Mutating a minibinder against an Sm domain-containing protein

The target is an Sm domain-containing protein from Sar.

Target sequence: MVSSLVTEPLDLIRLSLDEQVFVKCRGNRELKGTLYAYDPHMNMVLGNVEETYYEEESKSNTQNSEKKLKKRRIEMLFLRGDLIILVKPAVKLGKST

Starting minibinder: MSFKEFLLEFLEELEEAESEEEAEEVVEDFAEKGDYQVKIEFENDNLYVVVRNKKDGKEYKVEILYDKEYLEKFEEFLQ

Here is the predicted structure of the unmutated complex.
């Protein structure tokens, strides 16, 4: 095995093709989905995505400082690399080589 | 060309567009490219790329996660 060393974010993303990934995005968004494709700019296409989004304000004037959590399913999502804060690849422990 | 290859090529060209006029040109270039057609849809504040396979009629609806600056180049498609 010549180059199993991961030195850049694209190397981690490449290893996650067709695997579930977790992506933290700007705007209080978290995405969990299958990585279908990516490009050198870290743009990604994710499938079977669960989006978790929270808002600081719950709306109305009833003195609500509690975070409001919204979840939705997205069959397929294009995600710009500029929006990504971090990507957690789904590296399975104990995977045989 | 596969669906994934078409989608990535389209989205890469669309991201390189610097204006709504350039984005419109990209959409027009890809509208009849190969086996696929594409259009932009906006629904309930969500932006979608709809890709249709001309051979079997299957449609794939891809949501684009955006910020407000990204929407500016799609304003003509939202009508």
């Amino acid at each position: 095995m010549v180059s199993s060393l991961v030195t850049e974010p694209l190397d981690l993303i490449r290893l996650s093709l067709d695997e579930q990934v977790f992506v933290k995005c700007r705007g209080n968004r978290e995405l969990k989905g299958t990585l279908y494709a990516y490009d050198p700019h870290m743009n990604m296409v994710l499938g079977n995505v669960e989006e978790t989004y929270y808002e600081e304000e719950s709306k109305s004037n009833t003195q609500n400082s509690e975070k409001k959590l919204k979840k939705r399913r997205i069959e397929m999502l294009f995600l710009r690399g500029d929006l990504i804060i971090l990507v957690k690849p789904a590296v399975k422990l104990g995977k045989s080589t | 060309m596969s669906f994934k290859e078409f989608l990535l090529e389209f989205l890469e060209e669309l991201e390189e567009a610097e204006s709504e006029e350039e984005a419109e040109e990209v959409v027009e270039d890809f509208a009849e490219k190969g086996d696929y057609q594409v259009k932009i849809e906006f629904e309930n504040d969500n932006l979608y790329v709809v890709v249709r396979n001309k051979k079997d009629g299957k449609e794939y609806k891809v949501e684009i996660l955006y910020d407000k600056e990204y929407l500016e180049k799609f304003e003509e498609f939202l009508q």

All structures and binding outcomes here are computer predictions, not measurements.

What does L11→F + L65→F + Y70→I do to the starting design? Binder L11, in the first helix, rests on the target's F78. L65, in the third strand, touches the target's R29, L79 and L83, and Y70, in the third helix, lies against its R80. Computed binding goes down, so the start remains the working design. F11 and I70 keep the old partners, while F65 trades target L83 for L31 and L77. Binder I64 loses target F78, perhaps because the added rings disturb nearby packing.

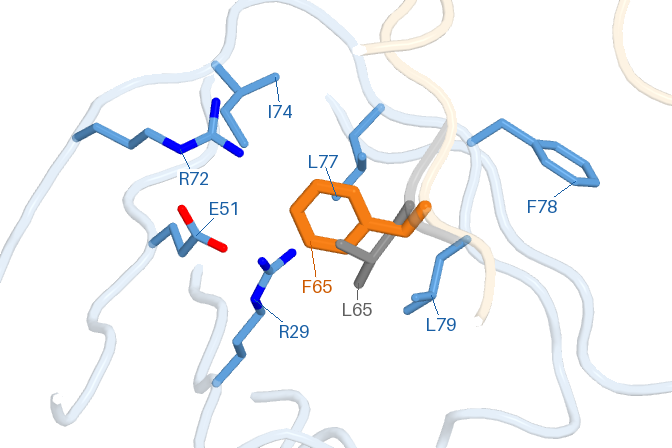
L65→F near target R29, L77 and L79, with the old side chain gray, the new one orange and target residues blue. These views use one predicted model apiece and draw its polar contacts as dashes; a bond that most other predictions lack is treated as absent in the text.

How about D67→S, at a loop residue that only grazes the target's R26, R80 and L83? The modelled interaction gets weaker, and the aspartate stays. Serine just brushes target L83, and removing a negative charge near arginines may cost some attraction.

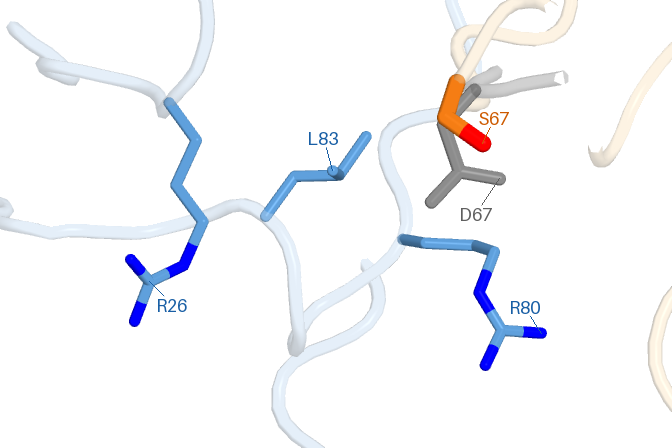
D67→S beside target R26, R80 and L83.

What happens with N46→H + K61→R + E63→Q? These strand residues differ in involvement: N46 skims the target's R72 and K61 its M76, while E63 forms a salt bridge with R72, touches I74 and L77, and hydrogen-bonds to the target backbone at M76 and F78. Predicted affinity falls sharply, and the mutant is dropped. No reliable complex emerges, though losing the salt bridge is a plausible factor.

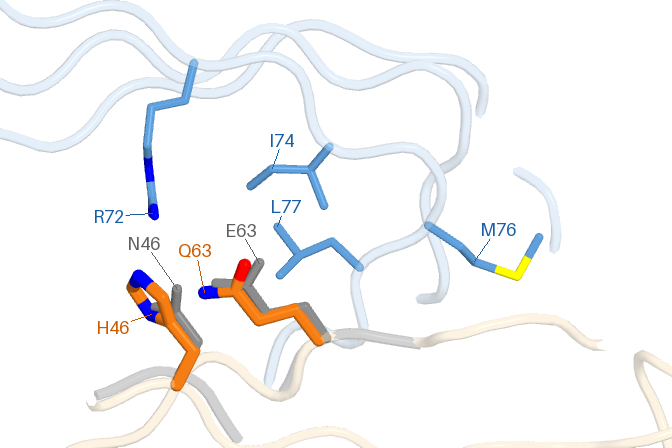
E63→Q and N46→H with target R72, I74, M76 and L77.

Where does L11→R + E15→S + L65→F lead? L11 and L65 make hydrophobic contacts around the target's F78 and L79, and E15, in the first helix, pairs with its R80. This is a far poorer predicted binder, with no dependable placement on the target. Putting a charge in a greasy site while removing a salt bridge could explain it.

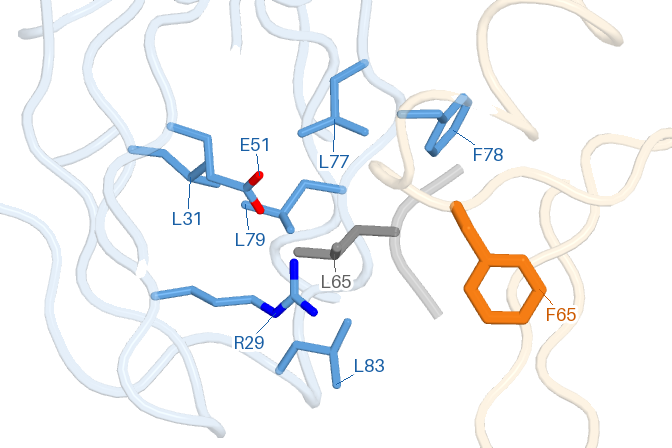
L65→F among target R29, L31, L77, L79 and L83.

What about K4→P + N46→E + E63→L? K4, early in the first helix, leans on the target's Y36 and hydrogen-bonds to its backbone. N46 lies near target R72, whose partner is E63. The modelled interaction gets stronger, and this becomes the working design. E46 takes over the salt bridge, L63 keeps the backbone bonds and the contacts with target I74 and L77, and P4 touches target Y36 and V45. Binder L65 adds a backbone bond to target R80. The likely logic is a division of labor, with hydrocarbon on the hydrophobic patch and charge supplied from the neighboring strand, though no mutation is tested alone.

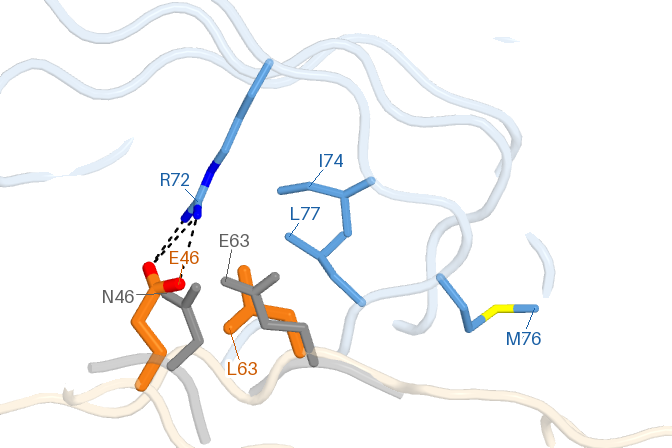
E63→L and N46→E with target R72, I74, M76 and L77.

Does L8→I matter? This helix leucine reaches the target's A37, Y38, N43, V45 and F78. Predicted affinity rises, and isoleucine is kept. It settles on target V45 and F78. Its branched shape may fit better, but the narrower set of contacts does not itself explain the gain.

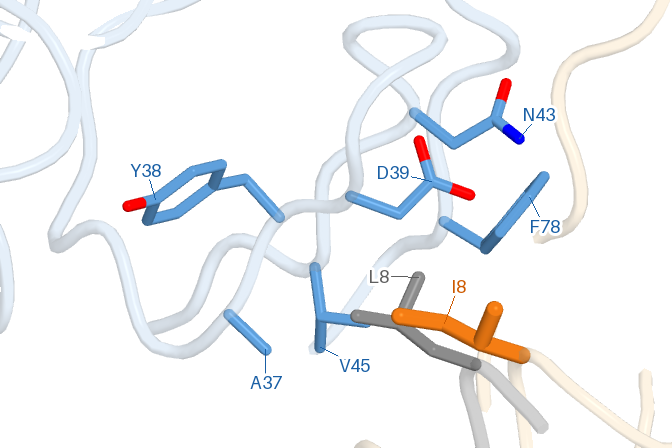
L8→I near target A37, Y38, V45 and F78.

How does L11→M + F42→V + V49→A fare? L11 sits on the target's F78, while strand residues F42 and V49 have no lasting contact with the target. The combination is computed to be unfavorable and is set aside. M11 still meets target F78, and the other two stay clear, so shrinking them may loosen the binder's own fold.

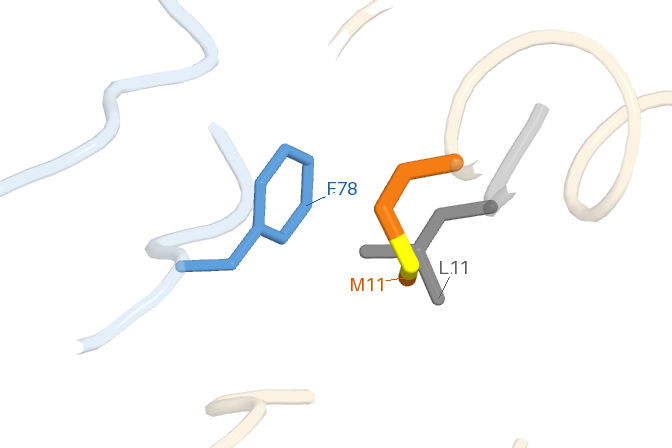
L11→M against target F78.

And L11→M + Y66→V + E75→K? Besides L11, this changes loop residue Y66, which touches the target's F78 and R80, and E75, away from the interface in the third helix. Computed binding goes up, and all three enter the working design. M11 holds target F78, V66 keeps only R80, and K75 makes no persistent contact. These contacts offer no clear reason, and since L11→M appears in both a loss and a gain, its own effect is unresolved.

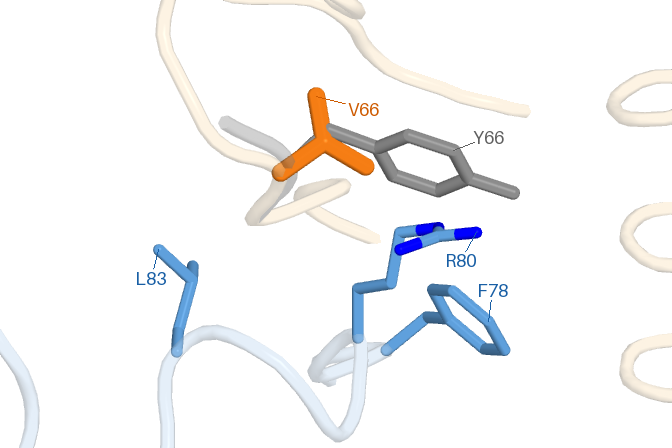
Y66→V beside target F78, R80 and L83.

What comes of F3→M, where the first helix meets the target's M76? Predicted affinity is essentially unchanged, and F3 stays. Methionine makes the same contact, suggesting that an aromatic ring is not required.

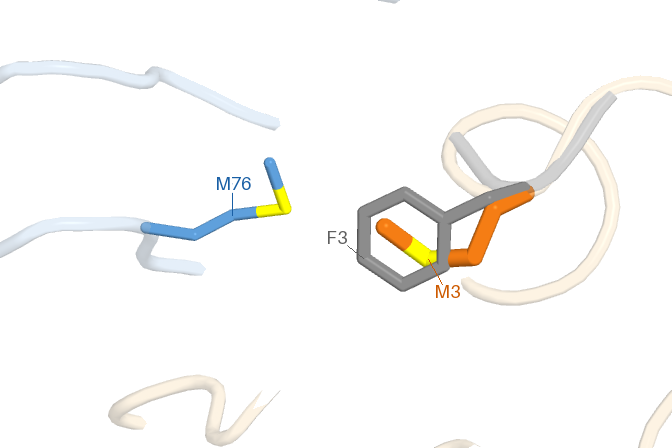
F3→M against target M76.

What does L7→G + E46→Y + L63→Q do? Helix residue L7 covers the target's V45, E46 pairs with its R72, and L63 rests on its I74. Computed binding plunges, and the mutant is discarded. No trustworthy pose is found, probably because hydrophobic packing and a salt bridge go at once, and glycine tends to destabilize helices.

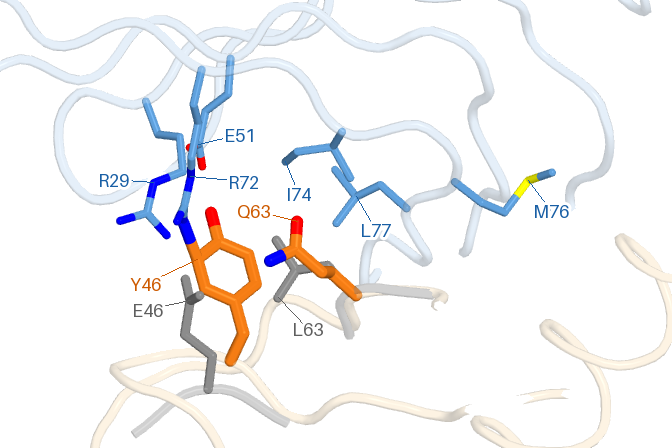
L63→Q and E46→Y near target R72, I74 and L77.

How about F3→Y + V62→G + I64→D? F3 touches the target's M76, and along the third strand V62 meets its M76 and L77 and I64 its F78. The modelled interaction gets much weaker, so none is kept. The complex cannot be placed with confidence. Glycine and aspartate are poor strand formers, and neither would replace the lost hydrophobic surface.

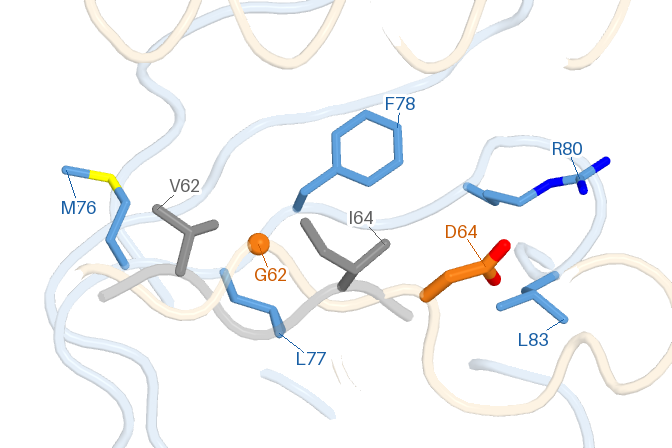
V62→G and I64→D along target M76, L77 and F78.

What if the only mutation is L63→H, at the leucine on the target's I74? Predicted affinity falls, and leucine remains. Histidine keeps the backbone pairing, touches target I74 and L77, and even hydrogen-bonds to R72. That bond apparently does not pay for placing a polar ring on a hydrophobic patch.

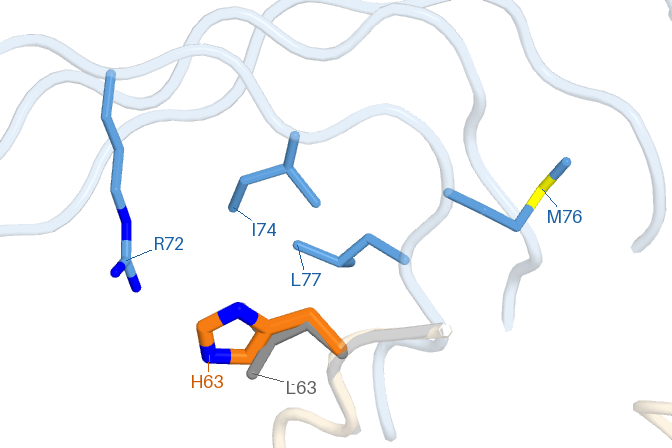
L63→H with target R72, I74, M76 and L77.

Where does E12→L + E15→P + E46→F land? Helix residue E12 sits near the target's like-charged D39, while E15 and E46 form salt bridges with its R80 and R72. The result is a poorer predicted binder and is not carried forward. All three replacements only skim the target. Any relief of repulsion seems outweighed by the lost bridges, and proline may distort the helix.

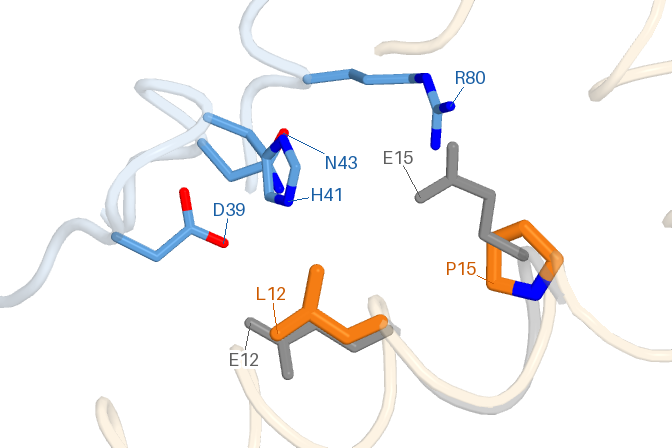
E12→L and E15→P near target D39, H41, N43 and R80.

What about F3→V + E15→I + Y48→G? F3 contacts the target's M76, E15 pairs with its R80, and Y48, in the second strand, grazes its R72. Computed binding goes down steeply, leaving the working design as it was. The binder shifts: V3 spreads onto target Y36 and V45, I15 touches F78 and R80, and G48 loses contact. Binder P4 and L7 both leave target V45, so the new packing seems to displace the old, with a salt bridge lost as well.

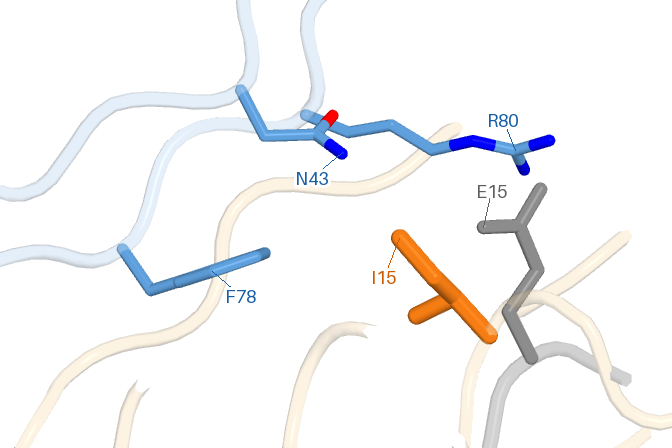
E15→I beside target N43, F78 and R80.

How does I8→F + M11→S + E46→D turn out? Here I8 lies on the target's A37, Y38, D39 and V45, M11 on its F78, and E46 pairs with its R72. It is computed to be strongly unfavorable and is dropped. D46 keeps the bridge, S11 still touches target F78, and F8 extends to N43, M44 and F78. But binder P4 and L7 again lose target V45, perhaps pried away by the bulky ring.

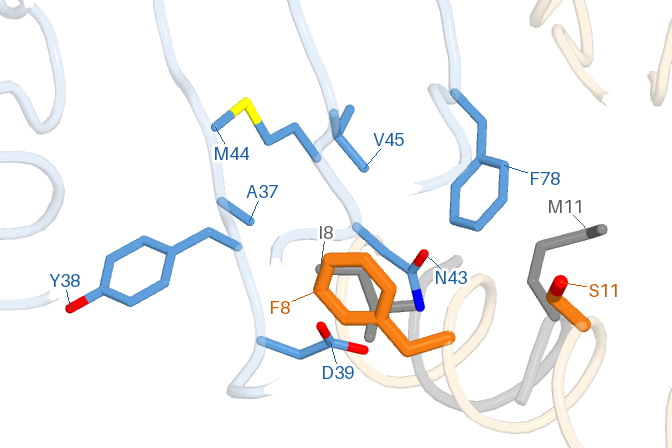
I8→F and M11→S near target Y38, M44, V45 and F78.

What does E46→F do alone, at the partner of the target's R72? The modelled interaction gets weaker, so glutamate stays. Phenylalanine hardly reaches the arginine, which is the cleanest evidence that this salt bridge contributes.

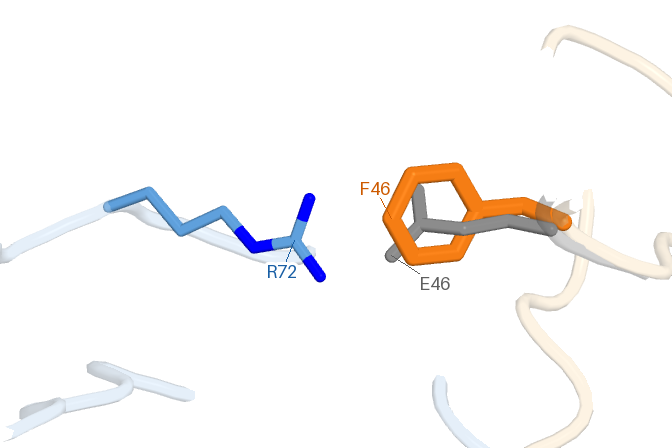
E46→F beside target R72.

What happens with M11→W + E12→Q + L63→K? M11 rests on the target's F78, E12 is near its D39, and L63 covers its I74. Predicted affinity falls a long way, and the mutant is set aside. W11 keeps target F78, Q12 hydrogen-bonds to D39, and K63 pairs with E51. However, the lysine also sits near the target's positive R29 and R72, and that repulsion, possibly with crowding from tryptophan, may outweigh the new bonds.

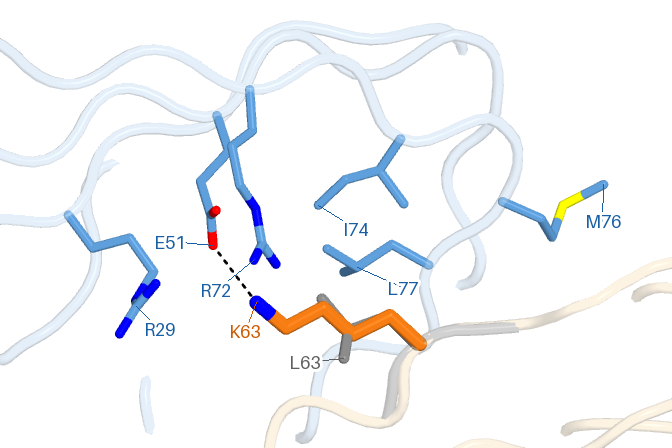
L63→K among target R29, E51, R72 and I74.

And E12→N + L65→M + Y70→S? E12 faces the target's D39, L65 touches its R29, L77 and L79, and Y70 both leans on and hydrogen-bonds to its R80. Computed binding goes up, and this becomes the working design. N12 removes the like-charge pairing, M65 preserves leucine's contacts, and S70 keeps the hydrogen bond. Binder D67 now forms a salt bridge with target R80, perhaps given room by the smaller serine, though the credit cannot be divided.

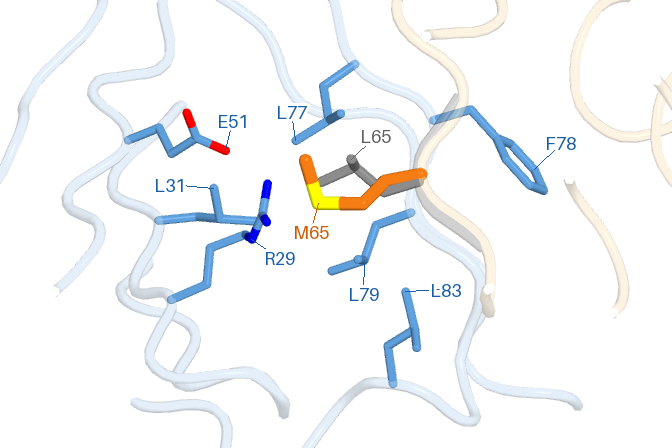
L65→M among target R29, L77, L79 and L83.

That mutant is the best overall, and a far better predicted binder than the start.

Final sequence: MSFPEFLIEFMNELEEAESEEEAEEVVEDFAEKGDYQVKIEFENDELYVVVRNKKDGKEYKVLIMVDKESLEKFKEFLQ

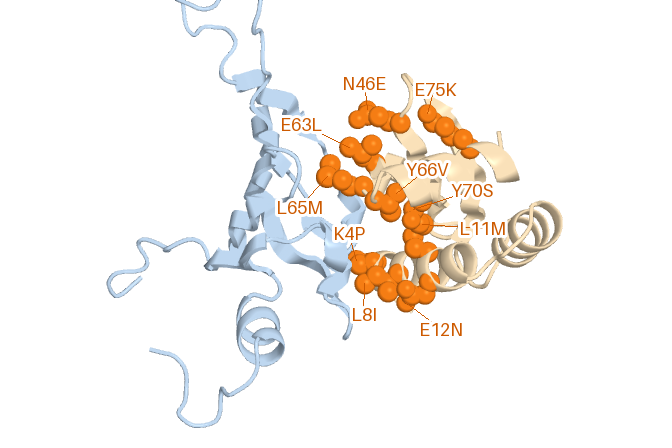
The final complex, with the target pale blue, the binder pale orange and side chains that differ from the start as orange spheres.

The predictions favor a binder whose third strand pairs, through positions 63 and 65, with the target backbone from M76 to R80. That strand carries hydrophobic side chains: valine at 62, leucine at 63, isoleucine at 64, and methionine or leucine at 65. The first helix covers the target's Y36, V45, M76 and F78, with phenylalanine or methionine at 3, proline at 4, leucine at 7, isoleucine at 8, and methionine or leucine at 11. Around this core, the favored design has glutamate at 46 for the target's R72, acids at 15 and 67 for its R80, and a neutral residue at 12 beside its D39.

The predictions argue against polar or positive side chains at 63 and against giving up those salt bridges. Less certainly, since these mutations came in groups, they disfavor large rings at 8, 11 and 65, and glycine in the binder's helix or strands. Extra contacts alone do not promise higher predicted affinity.